Side-chain changes in a nanobody against a response regulator receiver

The target was a response regulator receiver from Alphaproteobacteria.

Target sequence: MAQVAVVSAVLIVEDEVFTREMAKMLVEEWGYHAHSASDADEAFAVLRSQTPINVLFTDIYLKKQVLGGLDVAREAVRRWPDIRVLYTTGNAASETLREQFVPGAGFIPKPYSPDQLKAALDGLTVQ

Starting nanobody, numbered sequentially along the chain: QVQLQESGGGLVQPGGSLRLSCAASGSISDVAIVGWYRQAPGKQREPVAISINPDRLLYAEPVKGRFTISRDNAQNKVYLQMNSLKPEDTAVYYCWLLYRESGSSSWGQGTQVTVSS

A model of the two together, with the target as the first chain:
């Protein structure tokens, strides 16, 4: 029997504990392998490790680094060129802000429903 | 696909208690996550309490220590015990389930909770 390791790994970057833990629980239940980070520095540590990441799900604004999610996304694409990126924010995502997104990134507003997150992740990983 | 119906909402004074119930039309033993969301007037629906059967409970910060989620698989029901209610808890409360096998979810129709003098 062949072992098929087709489990997409998701890095969740979120500074709020309830939101981070809920996202982790949801993506694990949907069959993804979840990693989490509470700030940009933790996210960089994961991205620089040997663990492949297929999807970055990041808050744009992080408490310690304003627009830190944009920096994390740029590093993610540099390290993992095929990585897919999903942004989230509770603030308005202006056209100027969206111009700073990595190409092909998705977006969901906060608060998001489980259905919104699932649809966004599935759309990024089944292509 | 089970259908969900909430009950137990109503008008209550500040400091009071309510117990919300969510009746499922079928078995909930295969459910991975149960939860309660709420939507206040003019706001978006937000998560309040989440449970993975049987182990982990998560509560939004405004309700920690006041709300308790639980489930009764024999009766196919999910509960939210709400104590020390405040006016800011006024909202429509929705039951929600996530199925392990399909990854799909179900939402209830909602029950109104109003906390007012």
């Amino acid at each position: 029997m062949a072992q098929v390791a087709v489990v997409s790994a998701v890095l969740i970057v979120e500074d709020e504990v309830f939101t981070r833990e809920m996202a982790k629980m949801l993506v694990e239940e949907w069959g993804y392998h979840a990693h989490s980070a509470s700030d940009a520095d933790e996210a960089f540590a994961v991205l620089r490790s040997q663990t492949p990441i297929n999807v970055l799900f990041t808050d744009i604004y992080l408490k310690k680094q304003v627009l830190g999610g944009l920096d994390v996304a740029r590093e993610a694409v540099r390290r993992w060129p095929d990585i897919r990126v999903l942004y989230t924010t509770g603030n308005a995502a202006s056209e100027t802000l969206r111009e700073q997104f990595v190409p092909g990134a998705g977006f969901i507003p906060k608060p998001y429903s489980p259905d919104q997150l699932k649809a966004a992740l599935d759309g990024l990983t089944v292509q | 696909q089970v259908q969900l119906q909430e009950s137990g909402g109503g008008l209550v004074q500040p400091g009071g208690s309510l117990r919300l119930s969510c009746a499922a039309s079928g078995s909930i033993s295969d459910v991975a996550i149960v939860g309660w969301y709420r939507q206040a007037p003019g706001k978006q629906r937000e998560p309040v309490a989440i449970s993975i059967n049987p182990d982990r409970l998560l509560y939004a910060e405004p309700v920690k220590g006041r709300f308790t989620i639980s489930r009764d698989n024999a009766q196919n029901k999910v509960y939210l015990q709400m104590n020390s209610l405040k006016p800011e808890d006024t909202a429509v409360y929705y039951c929600w389930l996530l199925y392990r096998e399909s990854g799909s979810s179900s939402w209830g129709q909602g029950t109104q909770v109003t906390v007012s003098s």

All structures and binding outcomes here were predicted by a computational model, and none was measured.

The first variant put phenylalanine in place of the nanobody's Leu98 and tyrosine in place of Arg100, both in CDR3. The leucine had rested against the target's Glu29, and the arginine had formed a salt bridge with it. Predicted affinity fell sharply, and the starting design remained the current lead. The model found no reliable bound arrangement, perhaps because of the lost charge pair, the added bulk, or both.

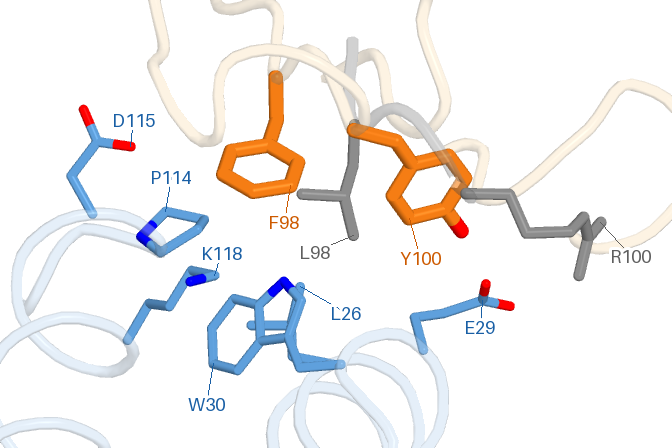
Phenylalanine at 98 and tyrosine at 100 near the target's Glu29 and Trp30, with old side chains gray, new ones orange and target residues blue. Throughout, dashed lines are the polar contacts of just the one model drawn; the discussion ignores those that don't recur across predictions.

Next came valine in place of Ile50, a CDR2 residue lying against the target's Phe18 and Met22. The calculation favored this variant, which became the current lead. Val50 kept only the Met22 contact, and the nanobody's Tyr37 lost its own contact with that methionine. A smaller hydrophobic group may have fitted more comfortably, though the contacts alone did not explain the gain.

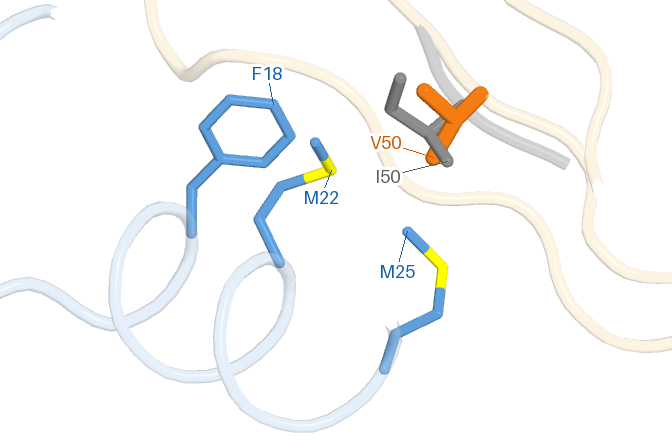
Valine in place of Ile50, with the target's Phe18, Met22 and Met25.

Tyrosine in place of Arg56 altered a CDR2 residue that formed a salt bridge with the target's Glu21. The variant was expected to be a weaker binder and was set aside. Tyr56 hydrogen-bonded to Glu21 and leaned on Met25, but a neutral hydroxyl probably repaid only part of the lost charge attraction.

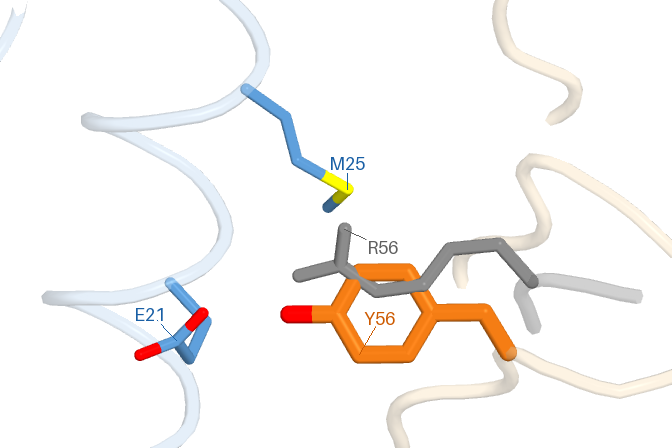
Tyrosine in place of Arg56, beside the target's Glu21 and Met25.

Alanine in place of Leu98 shortened the side chain that rested on the target's Glu29. This was computed to be very unfavorable, and the leucine stayed. Ala98 touched the target's Pro114 instead, the nanobody's Val50 traded Met22 for Phe18, and its Tyr37 and Glu46 lost their contacts with Pro114 and Pro111. Such scattered shifts suggested that the leucine's bulk helped seat the whole interface.

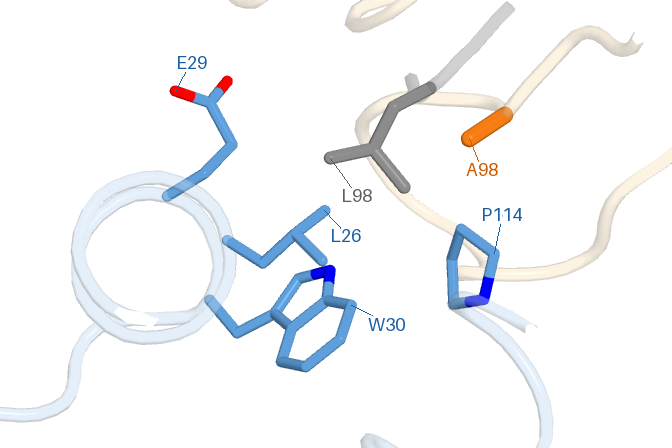
Alanine in place of Leu98, among the target's Leu26, Glu29, Trp30 and Pro114.

Threonine was then tried in place of Ser102, a CDR3 residue that only grazed the target's Lys118. Predicted affinity was essentially unchanged, so the current lead stood. Threonine was just as peripheral, and its extra methyl group apparently had little to press against.

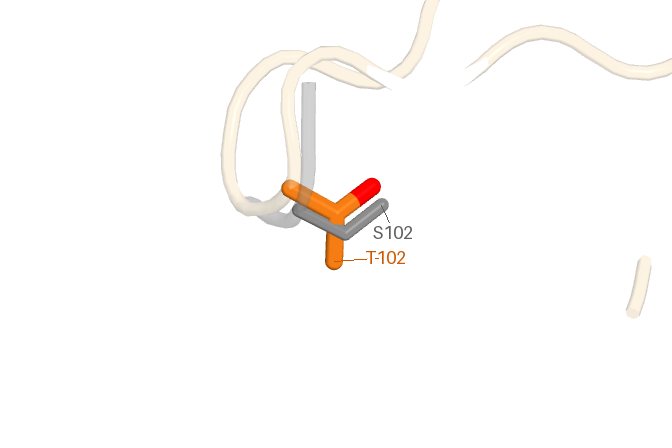
Threonine in place of Ser102, with no target residue near enough to draw.

Phenylalanine in place of Ser105 changed a CDR3 residue that hydrogen-bonded to the target's Asp115. By the model, this variant was less likely to bind, and it was dropped. The ring lay against Pro114 and Asp115, while the nanobody's Tyr37 and Trp96 gained contact with Met22. The added packing seemingly failed to offset the lost hydrogen bond or an awkward fit of the ring.

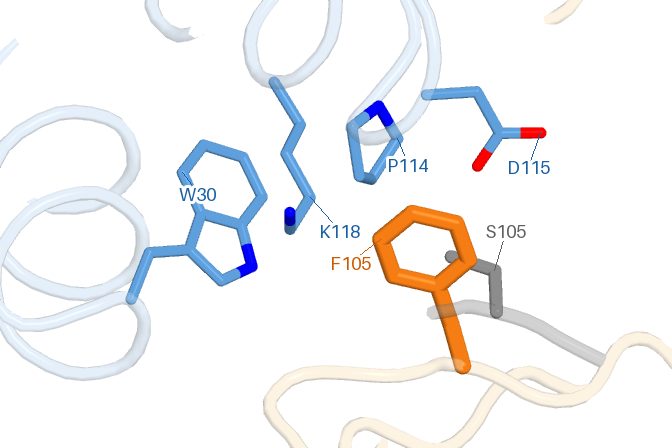
Phenylalanine in place of Ser105, near the target's Trp30, Pro114, Asp115 and Lys118.

Another variant combined tyrosine in place of Ile33, in CDR1, with lysine in place of Ser102. The isoleucine had brushed the target's Met25 and Leu26, and the serine had brushed Lys118. The calculation showed no real preference, and neither change was kept. Tyr33 hydrogen-bonded to the backbone of Met25 and packed against Met25 and Glu29, while Lys102 stayed at the margin. New contacts evidently did not guarantee a predicted gain.

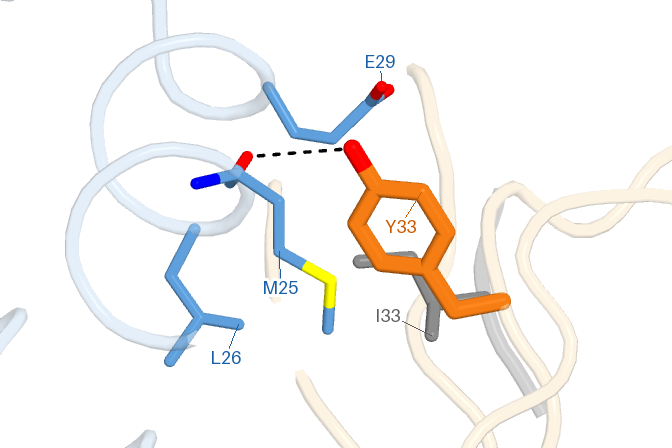
Tyrosine in place of Ile33, with the target's Met25, Leu26 and Glu29.

Methionine in place of Tyr59 altered a CDR2 residue in only faint contact with the target's Phe18. The variant was expected to bind about as well as the current lead, which was retained. Methionine made the same glancing contact, suggesting that this side chain contributed little.

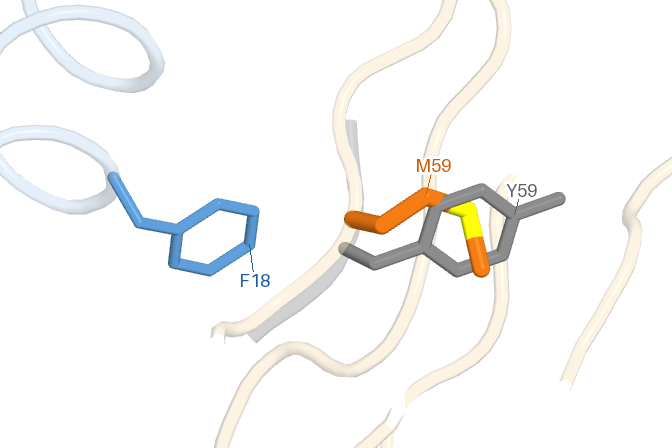
Methionine in place of Tyr59, near the target's Phe18.

Aspartate was next introduced in place of both Leu58 and Ser105. The leucine, in CDR2, had nestled against the target's Phe18, Glu21 and Met25, and the serine had hydrogen-bonded to Asp115. The pair was strongly disfavored by the calculation and was discarded. No dependable complex emerged. Each change brought negative charge toward an acidic target residue, and the one at 58 also removed hydrophobic surface, so either could have been responsible.

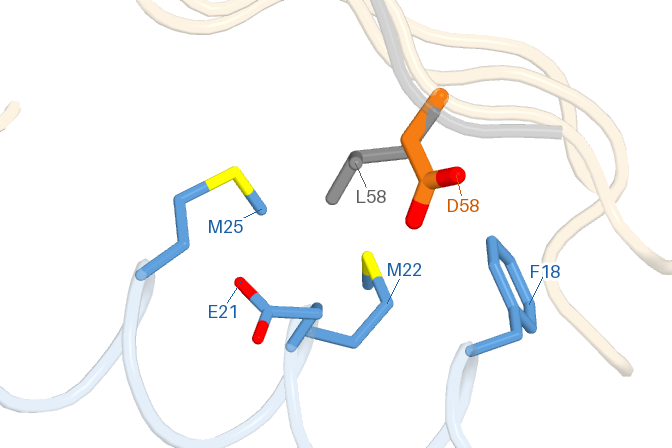
Aspartate in place of Leu58, laid onto the earlier design's pose, with the target's Phe18, Glu21, Met22 and Met25.

Phenylalanine in place of Arg100 was tested alone, at the position that formed a salt bridge with the target's Glu29. Predicted affinity fell steeply, and the arginine was kept. The model could not place the nanobody with confidence. Both variants with a ring here had now fared this way, which suggested that positive charge near Glu29 helped anchor the complex.

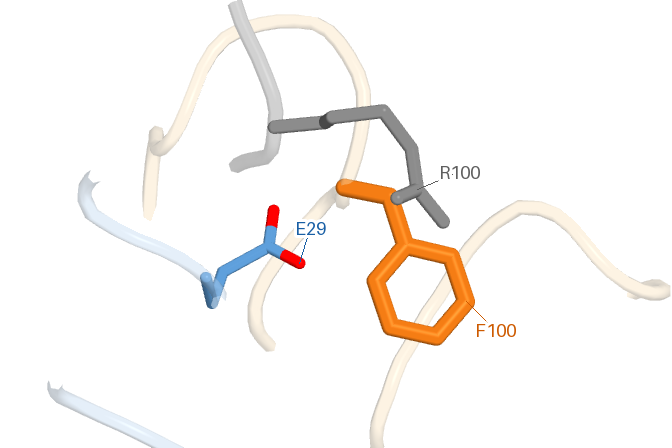
Phenylalanine in place of Arg100, beside the target's Glu29.

Tyrosine in place of Ser105 revisited the hydrogen-bond partner of the target's Asp115. This variant was expected to be a much weaker binder and was not carried forward. Tyr105 both hydrogen-bonded to Asp115 and packed against it, so a missing bond could not explain the result. Together with the phenylalanine variant, it pointed to a poor fit for aromatic rings here.

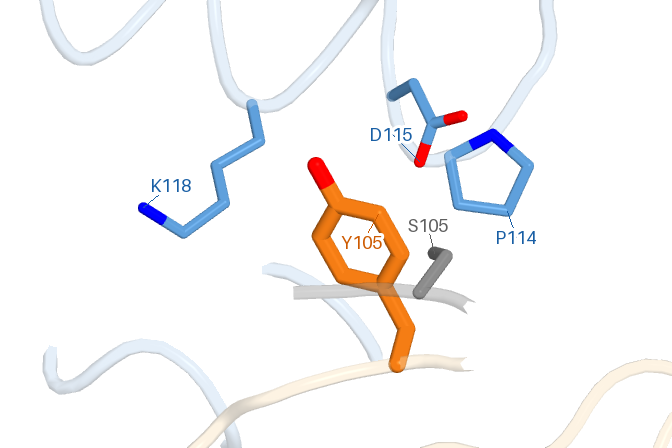
Tyrosine in place of Ser105, with the target's Pro114, Asp115 and Lys118.

Arginine in place of Tyr59 was paired with threonine in place of Leu98. The tyrosine had skimmed the target's Phe18, and the leucine had rested on Glu29. The combination was computed to be highly unfavorable, leaving the current lead in place. Arg59 still only skimmed Phe18, while Thr98 lost Glu29 and scarcely reached Trp30. The earlier alanine result made the shorter side chain at 98 the likelier cause, though this variant did not isolate it.

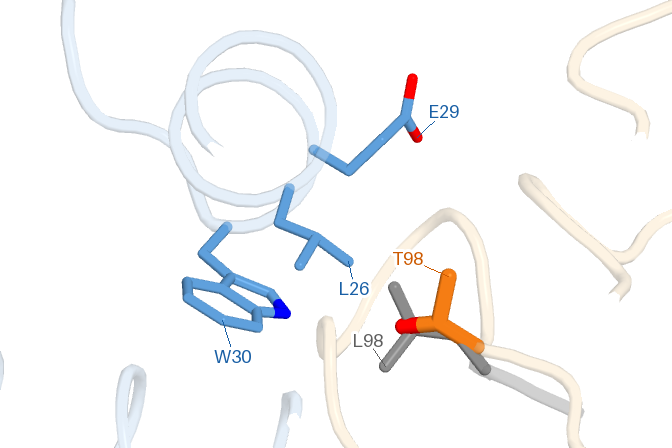
Threonine in place of Leu98, near the target's Leu26, Glu29 and Trp30.

Two CDR3 changes followed, leucine in place of Trp96 and arginine in place of Gly103. The tryptophan had lain against the target's Leu26 and Pro114, and the glycine's backbone had hydrogen-bonded to Trp30. The model rated this variant far less likely to bind, and it was abandoned. Its position on the target was uncertain. Leucine may have left a cavity, or arginine may have disturbed a loop shape that needed glycine.

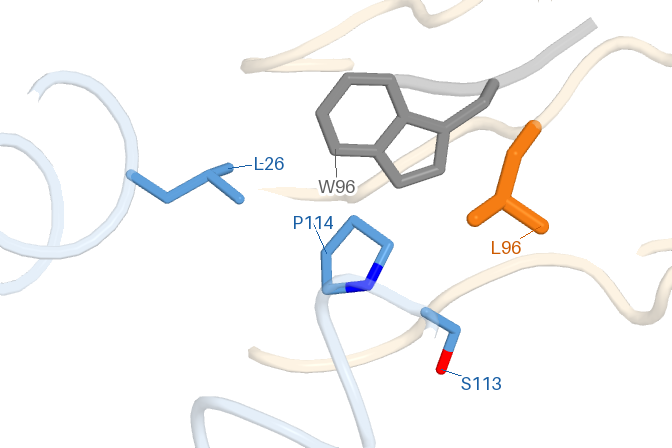
Leucine in place of Trp96, with the target's Leu26, Ser113 and Pro114.

Lysine in place of Ile52, in CDR2, came together with isoleucine in place of Ser105. Ile52 had touched the target's Met25, and Ser105 had hydrogen-bonded to Asp115. Predicted affinity rose greatly, and this variant became the current lead. Lys52 kept the Met25 contact and added a salt bridge to Glu29, while Ile105 packed against Pro114 and Asp115. The nanobody's Ile33 also gained Leu26, and its Tyr37 gained Met22 and a hydrogen bond to the backbone of the target's Tyr112. Lysine plausibly suited this site by offering both a hydrocarbon stem and a charged tip, and isoleucine may have fitted where rings had not. Neither change could be credited alone.

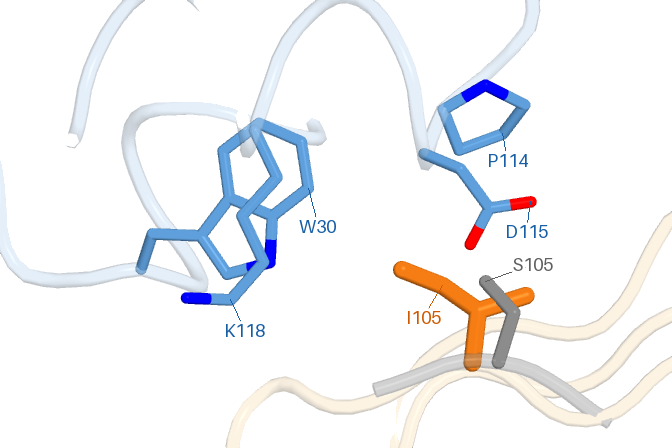
Isoleucine in place of Ser105, near the target's Trp30, Pro114, Asp115 and Lys118.

Glycine in place of Asp30, in CDR1, was combined with tyrosine in place of Arg56. The aspartate had no lasting target contact, whereas the arginine now formed salt bridges with Glu21 and Glu28 and lay against Met25. The change was computed to be roughly neutral and was not adopted. Gly30 made no steady contact either, and Tyr56 kept only Met25. The contacts did not explain why this tyrosine was now tolerated, although the new background or the glycine may have compensated.

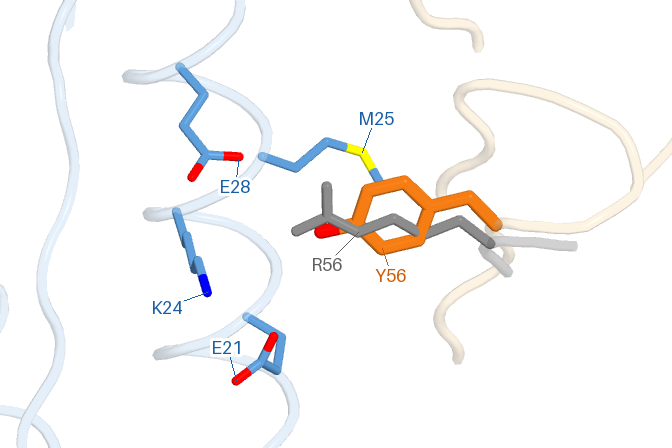
Tyrosine in place of Arg56, with the target's Glu21, Lys24, Met25 and Glu28.

Methionine in place of Ile33 accompanied phenylalanine in place of Leu58. The isoleucine had packed against the target's Met25, Leu26 and Glu29, and the leucine against Phe18, Glu21, Met22 and Met25. The calculation heavily disfavored the pair, and neither was kept. Met33 lost Glu29 and Phe58 lost Met22. The nanobody's Pro47 also lost Met22, and its Tyr37 lost both Ser113 and the bond to Tyr112. A bulky ring may have pried the surfaces apart, but the methionine could have contributed too.

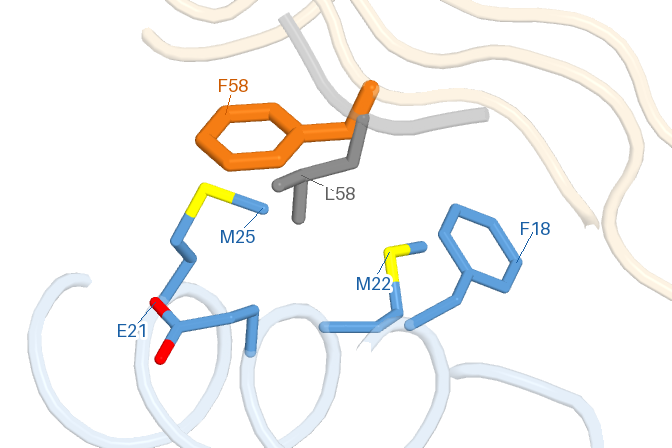
Phenylalanine in place of Leu58, among the target's Phe18, Glu21, Met22 and Met25.

The best design overall carried Val50, Lys52 and Ile105. It had a confidently modelled interface and was expected to be a far stronger binder than the starting nanobody.

Final sequence: QVQLQESGGGLVQPGGSLRLSCAASGSISDVAIVGWYRQAPGKQREPVAVSKNPDRLLYAEPVKGRFTISRDNAQNKVYLQMNSLKPEDTAVYYCWLLYRESGSISWGQGTQVTVSS

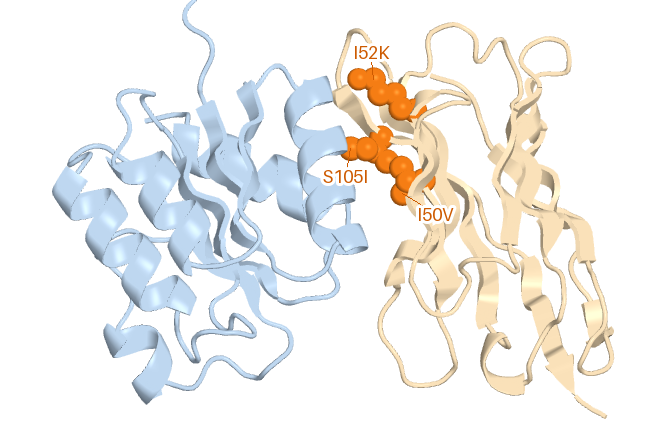
The final complex, with the target pale blue, the nanobody pale orange and side chains that differ from the start as orange spheres.

The predictions favored hydrophobic side chains of moderate size over the target's helical patch of Phe18, Met22 and Met25, supplied by the nanobody's Val50 and Leu58 with help from Ile33 and Pro47. Around the target's Leu26, Trp30 and Pro114, they favored keeping Tyr37, Trp96, Leu98, Gly103 and Trp107, with isoleucine at 105. Positive charge suited the target's acidic Glu21, Glu28 and Glu29. Lys52 and Arg56 provided the final salt bridges, although Arg56 was replaceable in one setting. Arg100 was not among the final contacts, but had tolerated neither ring earlier.

The predictions argued against aromatic rings at nanobody positions 100 and 105 and against shortening Leu98. Less certainly, since the changes came in pairs, they discouraged aspartate facing acidic target residues, a ring at 58, and replacing Trp96 or Gly103. Peripheral positions such as 59 and 102 offered no predicted gain.